Antibody Fv variants against an Actinomycetes permease

The binder covered a surface of an Actinomycetes permease made of β-strands, neighbouring loops and part of a helix, where hydrophobic side chains lay among charged ones. All structures and binding outcomes here were predicted by computer, not measured.

Target sequence: MAEIEFASPRFRYRDASDPYLASDDIVEYTVRLSGNGLVAEVLVLSHDTAGAGLPAFLERLGEDFRGWDGTRMWVNSDRDLGVEATWSSRGHVDLRWWITPSLYDKWSAAVVVQVEAGAEMSALAHELSSFFAL

Starting Fv: VH: EVQLVQSGAEVKKPGSSVKVSCKASGGTFDKQLISWVRQAPGQGLEWMGVILPLMGANDYAQKFQGRVTITADESTSTAYMELSSLRSEDTAVYYCARFGDSTRDGLLDYWGQGTLVTVSS VL: NFMLTQPHSVSESPGKTVTISCTRSSGKISGLELQWYQQRPGSAPTTVIYRGSNRPSGVPDRFSGSIDSSSNSASLTISGLKTEDEADYYCQSFDSSLSRIVFGGGTKLTVL

In silico complex, binder last:
């Protein structure tokens, strides 16, 4: 069964020279993808303690429990973590999570995690919101 | 320095499709976020969608769902926008533009020169 | 899920100051996600203000940007107005909850 795990959140203190940090600290955390024969992990930096809008993106998906056409995408600012959401015909959403390491490494990995539309998606959004609240 | 060079103007009949290309030079193509924006004569800017070439991940504005397909070819550093079932109101200049190195602010910091697509019988 | 509203047109005489507003319909406006583009006829847009108040290299300091939280709006101010400033101006924000670009309707600036 394919899974994504967000773990080991840690504040880094404010960097006054970075114009994106006027109100927020940097948060770093690990993202691990796993599935049959696959384990991949990266360290991710977020310049927004709210996870750069990821929980809000998932909450909006949960509000659209009747479905949508095509894909919806979220990507973090450094483009090393992202997700594509596609509606399934059975009231499920396929979340294609992907990670790539920093510019210096040349691999990427992706898994698809299926989530029921509506309440399960909203619960996932709330779980990640709690994770980023530290 | 990043440059975005688009394919030339096209004249199309209603009901057909158009595929506009956007070749990027300078910088690393696979992690660039490429957006497509159109502008009908005398009208404002209208965002159509975006692609991340590395993962082939894309997103489209609701208005264009079902008619637009945005793709990328890493080997040629070229993004494509295809719009199907063309109508006269699709007559517009089509721009590609890239996001800055960070997507946090949403800035489109480099723009192609634009491609005029005219849909007429 | 918001709109950016700009006046359709503004005009002013050379040497004077003009301000173009950009009002966000819902949710709190933030300069961190707010850009201004200038577009001359037949040309692609170019950035004159990014992240609310920053000027790219080559943009004259008579262009400035600001945010007004009480009216939930951004402003582009052009002082010492020149005839070459005659153009269309667009504000743009990013809707992080939809990962999408939002443009204002555009403002035609006429320099009389």
């Amino acid at each position: 069964m394919a899974e994504i795990e967000f773990a080991s959140p840690r504040f880094r203190y404010r960097d006054a020279s970075d114009p994106y940090l006027a109100s927020d600290d940097i948060v770093e955390y690990t993202v691990r993808l796993s599935g049959n024969g696959l384990v991949a992990e990266v360290l991710v930096l977020s310049h927004d303690t709210a996870g750069a809008g990821l929980p809000a993106f998932l909450e909006r998906l949960g509000e659209d429990f009747r479905g949508w056409d095509g894909t919806r995408m979220w990507v973090n600012s450094d483009r090393d973590l992202g997700v594509e959401a596609t509606w399934s015909s059975r009231g499920h959403v396929d979340l294609r999570w992907w990670i790539t390491p920093s510019l210096y490494d040349k691999w990427s990995a992706a898994v698809v995690v299926q989530v029921e539309a509506g309440a399960e998606m909203s619960a996932l959004a709330h779980e990640l919101s709690s994770f980023f609240a530290l | 320095e990043v440059q975005l060079v688009q394919s030339g103007a096209e004249v199309k009949k209603p009901g057909s499709s158009v595929k506009v290309s956007c070749k990027a030079s300078g910088g690393t193509f696979d992690k660039q976020l490429i957006s497509w924006v159109r502008q009908a004569p005398g009208q404002g800017l209208e965002w159509m969608g975006v692609i991340l070439p590395l993962m082939g991940a894309n997103d489209y504005a609701q208005k264009f769902q079902g008619r637009v397909t945005i793709t990328a070819d890493e080997s040629t550093s070229t993004a494509y926008m295809e719009l199907s079932s063309l109508r006269s109101e699709d007559t517009a200049v089509y721009y590609c533009a890239r996001f800055g190195d960070s997507t946090r602010d949403g800035l489109l910091d480099y723009w192609g020169q634009g491609t005029l697509v005219t849909v007429s019988s | 899920n918001f709109m950016l509203t700009q006046p359709h047109s503004v005009s002013e005489s050379p040497g004077k100051t003009v301000t173009i507003s950009c009002t966000r319909s819902s949710g709190k406006i933030s300069g961190l996600e707010l850009q201004w583009y200038q577009q001359r006829p037949g040309s692609a847009p170019t950035t004159v203000i990014y992240r609310g108040s920053n000027r790219p290299s080559g943009v004259p300091d008579r262009f400035s940007g600001s945010i007004d939280s009480s009216s939930n709006s951004a402003s582009l101010t052009i002082s010492g107005l020149k005839t070459e400033d005659e153009a269309d101006y667009y504000c743009q924000s990013f809707d992080s909850s939809l990962s999408r670009i939002v443009f204002g309707g555009g403002t035609k600036l006429t320099v009389l």

Numbering was sequential along each chain, following no antibody scheme. At the start, heavy-chain CDR-H2 lay across target M73, E84 and W98, while CDR-H1 and CDR-H3 met target R79. The light chain reached target Y20, A56 and R60. Each design was made from, and compared with, the best design so far.

Heavy-chain M55→H/A57→K gave a large predicted loss. In CDR-H2, M55 had rested on target W98 and A57 on target M73 and E84. The variant could not be placed reliably. More polar side chains may have suited this largely hydrophobic patch poorly, but neither mutation could be blamed individually.

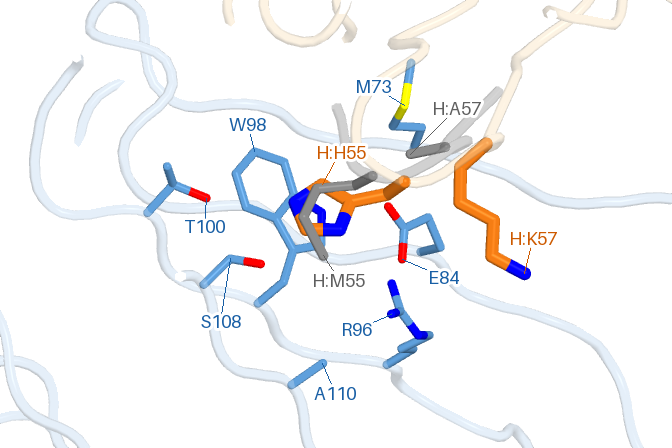
Heavy-chain M55→H/A57→K near target M73, E84 and W98, with old side chains gray, new ones orange and target residues blue. Dashes in these pictures mark polar contacts in a single prediction; the text follows the consensus of the predictions, so the two can differ.

Heavy-chain K31→Q left the modelled interaction about the same. This CDR-H1 residue kept its backbone hydrogen bond to target R79 and traded a bond to the target P101 backbone for contact with L103. The positive charge appeared dispensable, though lysine was retained.

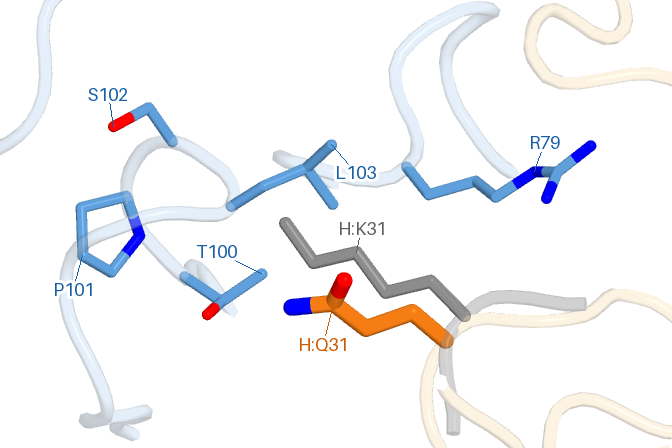
Heavy-chain K31→Q beside target R79, P101 and L103.

For heavy-chain L33→T/light-chain S97→K, the predicted effect was strongly negative. The CDR-H1 leucine had leaned on target R79, while the CDR-L3 serine had touched target A56 and hydrogen-bonded to R60. No dependable complex emerged. Reduced nonpolar contact, repulsion between lysine and R60, or both could have been responsible.

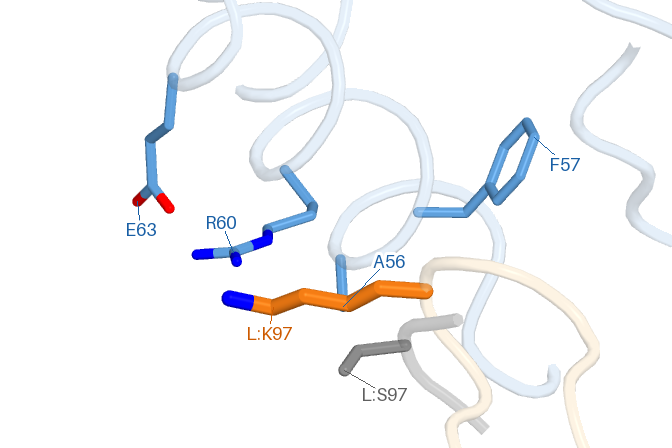
Light-chain S97→K near target A56, F57 and R60.

The heavy-chain A57→Y design was far inferior by the score. Alanine had fitted against M73 and E84 on the target strands, whereas tyrosine yielded no trustworthy binding geometry. The site probably had room for a methyl group and little more.

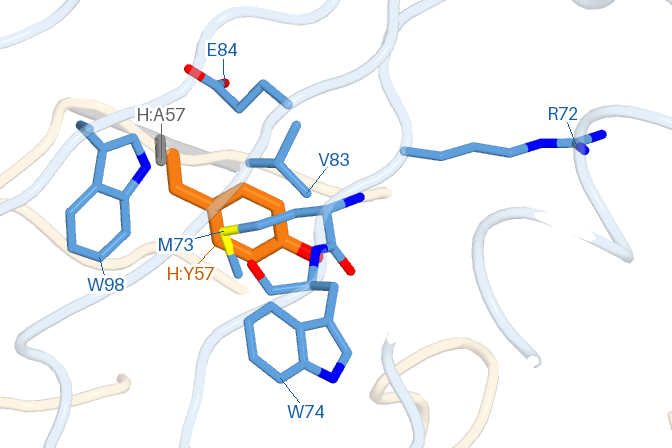
Heavy-chain A57→Y, overlaid on the earlier design's pose, with target M73, E84 and W98.

Heavy-chain M55→W made little predicted difference. Tryptophan kept methionine's contact with target W98, reached V75, R79, L81 and G82, and hydrogen-bonded to T100. However, the backbone bond to target R96 disappeared and heavy-chain L52 left W98, perhaps offsetting those additions. Methionine stayed.

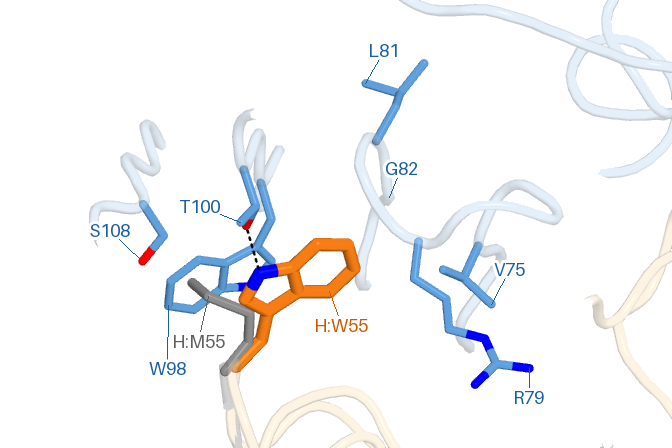
Heavy-chain M55→W among target V75, R79, W98 and T100.

With heavy-chain K31→R, the predicted effect was neutral. Arginine reproduced lysine's hydrogen bonds to target R79 and the P101 backbone and also touched L103. As with glutamine, reaching L103 brought no evident benefit, and the mutation was not kept.

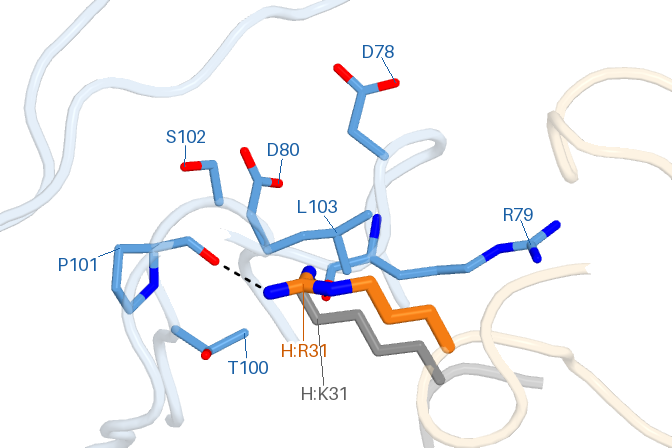
Heavy-chain K31→R beside target R79, P101 and L103.

Heavy-chain N58→L was roughly level with the best design so far. The CDR-H2 asparagine had bonded to target T71 through both backbone and side chain, whereas leucine only grazed T71, M73 and E84. Heavy-chain K31 also lost its bond to target P101. These hydrogen bonds seemed to contribute little, and the starting design remained in place.

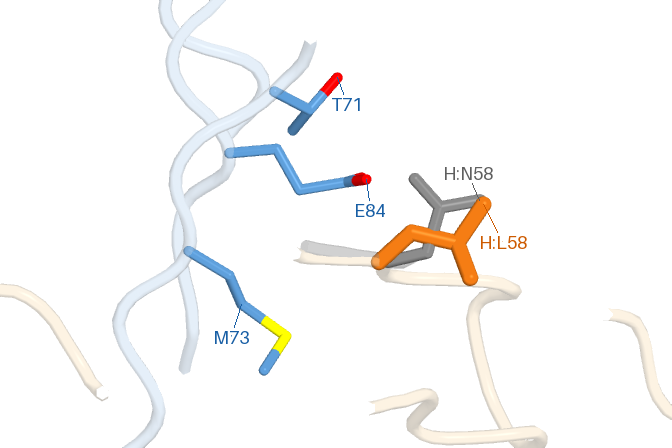
Heavy-chain N58→L near target T71, M73 and E84.

After heavy-chain L33→Q, the modelled interaction became much weaker. Leucine had lain against target R79, and the glutamine variant had no well-defined placement. A polar amide was plausibly a poor substitute beside the hydrocarbon stretch of that arginine.

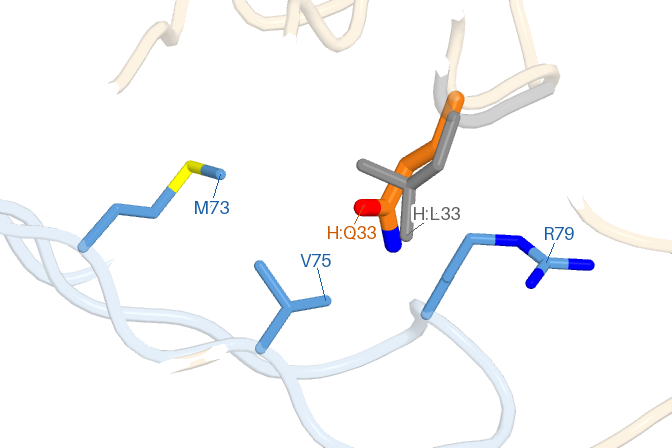
Heavy-chain L33→Q facing target M73, V75 and R79.

Light-chain E33→L produced a predicted gain and was carried forward. The CDR-L1 glutamate had made no lasting target contact, and leucine merely brushed target A50, while heavy-chain N58 lost its bonds to target T71. The contacts did not explain the gain, although removing a negative charge near an acidic part of the target may have helped.

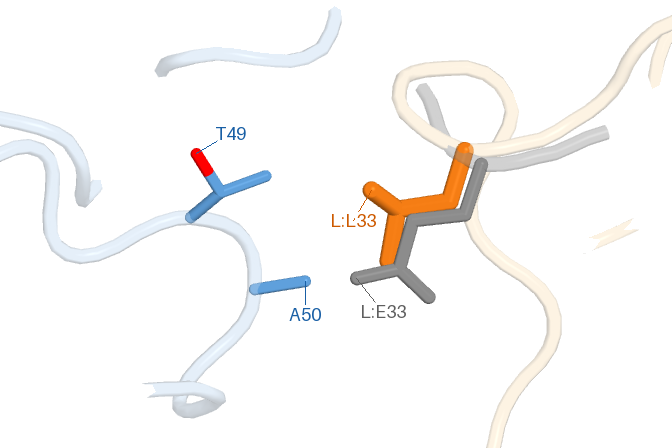
Light-chain E33→L next to target T49 and A50.

Heavy-chain A57→K/light-chain S97→Y brought a large predicted loss. The alanine had sat against target M73 and E84, and the serine had contacted target A56 and F57 while bonding to R60. No reliable arrangement was found. Crowding at heavy-chain position 57 would fit the earlier results, but the light-chain tyrosine's share was unknown.

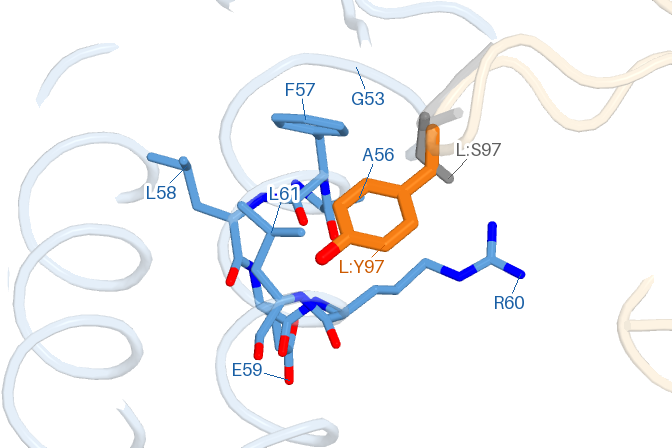
Light-chain S97→Y, overlaid on the earlier design's pose, with target A56, F57 and R60.

Light-chain L32→Y was inferior by the score. Leucine at this CDR-L1 position had rested on target Y20, but tyrosine held no consistent contact. The larger, rigid ring apparently could not take over that interaction, even with an aromatic partner available.

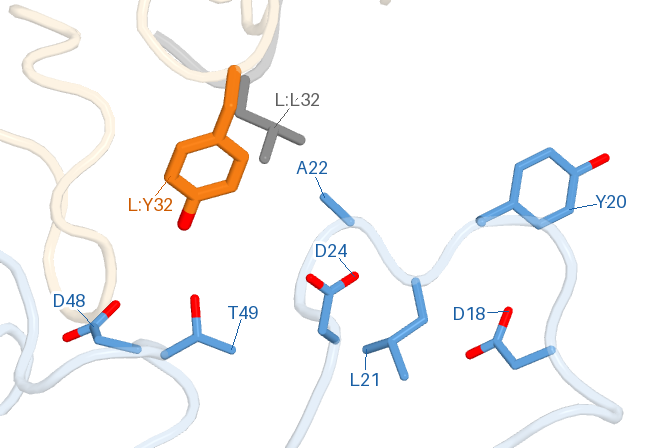
Light-chain L32→Y near target Y20, D24 and D48.

The predicted effect of heavy-chain L33→F was sharply negative. In the best design so far, leucine only skimmed target M73, V75 and R79. Phenylalanine pressed on them more fully, but heavy-chain K31 lost its backbone bond to R79. The added bulk may have displaced CDR-H1, suggesting that size mattered here as well as hydrophobicity.

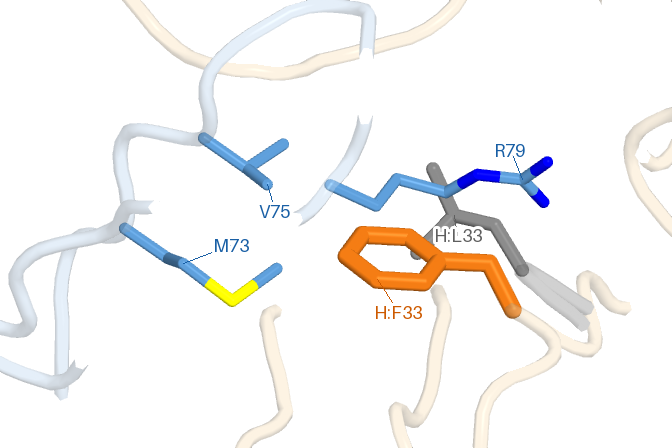
Heavy-chain L33→F facing target M73, V75 and R79.

Light-chain S99→G gave neither a clear predicted gain nor a loss. The CDR-L3 serine had lightly touched target M73, W74 and V75, and glycine gave this up. The binder shifted, gaining hydrogen bonds from heavy-chain M55 and N58 to target R96 and T71, respectively. Meanwhile, light-chain S97 lost contacts with target A56 and R60, and heavy-chain R104 no longer lay against target H47. These changes may have cancelled out, and serine was retained.

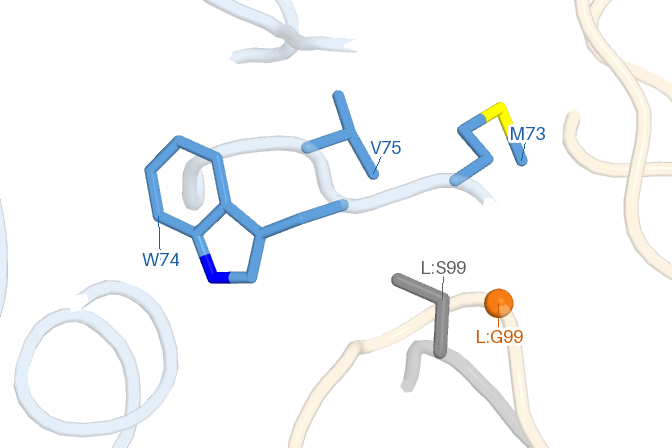
Light-chain S99→G alongside target M73, W74 and V75.

With heavy-chain N58→T/light-chain L32→K, the modelled interaction got stronger, and both mutations were kept. Where asparagine had made only glancing contact, threonine hydrogen-bonded to target T71 and E84. Lysine exchanged leucine's contact with target Y20 for a salt bridge to D48, contact with D24 and a bond to the S23 backbone, although it also approached positively charged target R14. Elsewhere, heavy-chain M55, A57 and Q65 gained contacts with target R96, W98 and D69, respectively, while hydrogen bonds to target R79 and P101 were lost. Lysine plausibly suited the acidic patch, but neither mutation was tested alone.

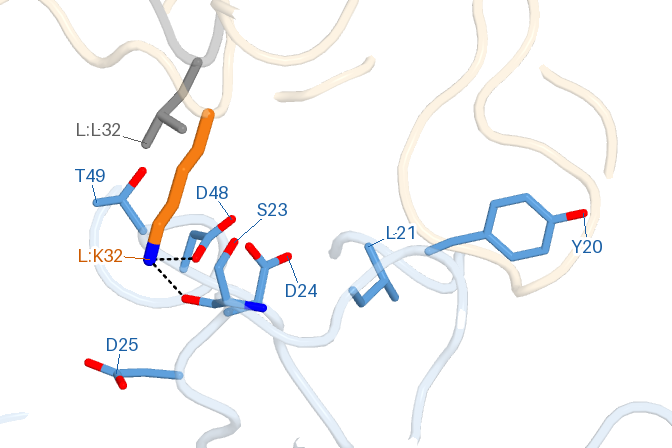
Light-chain L32→K near target Y20, S23, D24 and D48.

Heavy-chain F99→E was superior by the score and was adopted. The CDR-H3 phenylalanine had not engaged the target steadily, whereas glutamate formed a salt bridge with target R79. The binder repositioned, bringing heavy-chain L52 onto R79 and letting heavy-chain K31 bond to the backbone of target T100 and P101, at the cost of some CDR-H2 contacts. Charge pairing with R79 was the likeliest reason for the predicted gain.

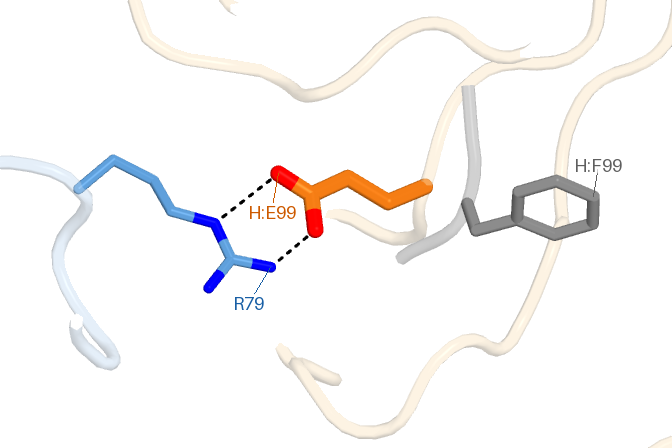
Heavy-chain F99→E with target R79.

The best design overall combined heavy-chain N58→T/F99→E with light-chain L32→K/E33→L. It showed a large predicted gain over the start and had a confidently modelled interface.

Final Fv: VH: EVQLVQSGAEVKKPGSSVKVSCKASGGTFDKQLISWVRQAPGQGLEWMGVILPLMGATDYAQKFQGRVTITADESTSTAYMELSSLRSEDTAVYYCAREGDSTRDGLLDYWGQGTLVTVSS VL: NFMLTQPHSVSESPGKTVTISCTRSSGKISGKLLQWYQQRPGSAPTTVIYRGSNRPSGVPDRFSGSIDSSSNSASLTISGLKTEDEADYYCQSFDSSLSRIVFGGGTKLTVL

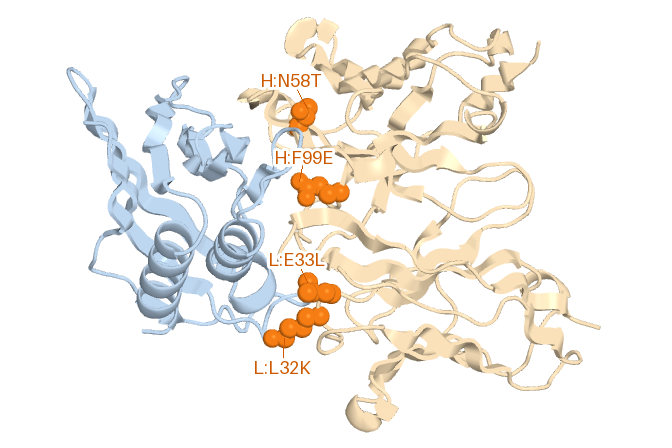
The whole final complex, with the target pale blue, the binder pale orange and side chains that differ from the start as orange spheres.

Taken together, the predictions favored a binder that met target R79 with an acidic residue at heavy-chain position 99 and a medium-sized aliphatic one at heavy-chain 33. Over target M73 and W98, they favored a small residue at heavy-chain 57 beside a hydrophobic one at 55, where methionine and tryptophan served about equally. Near target D24, D48 and T49, they preferred leucine to glutamate at light-chain 33 and supported lysine at light-chain 32, though the evidence for lysine came only alongside heavy-chain T58. Heavy-chain 31 and light-chain 99 tolerated the mutations tried. The predictions argued against polar or aromatic residues at heavy-chain 33, bulk at heavy-chain 57 and tyrosine at light-chain 32. Keeping light-chain S97 beside target R60 looked prudent, although its replacements were never assessed on their own.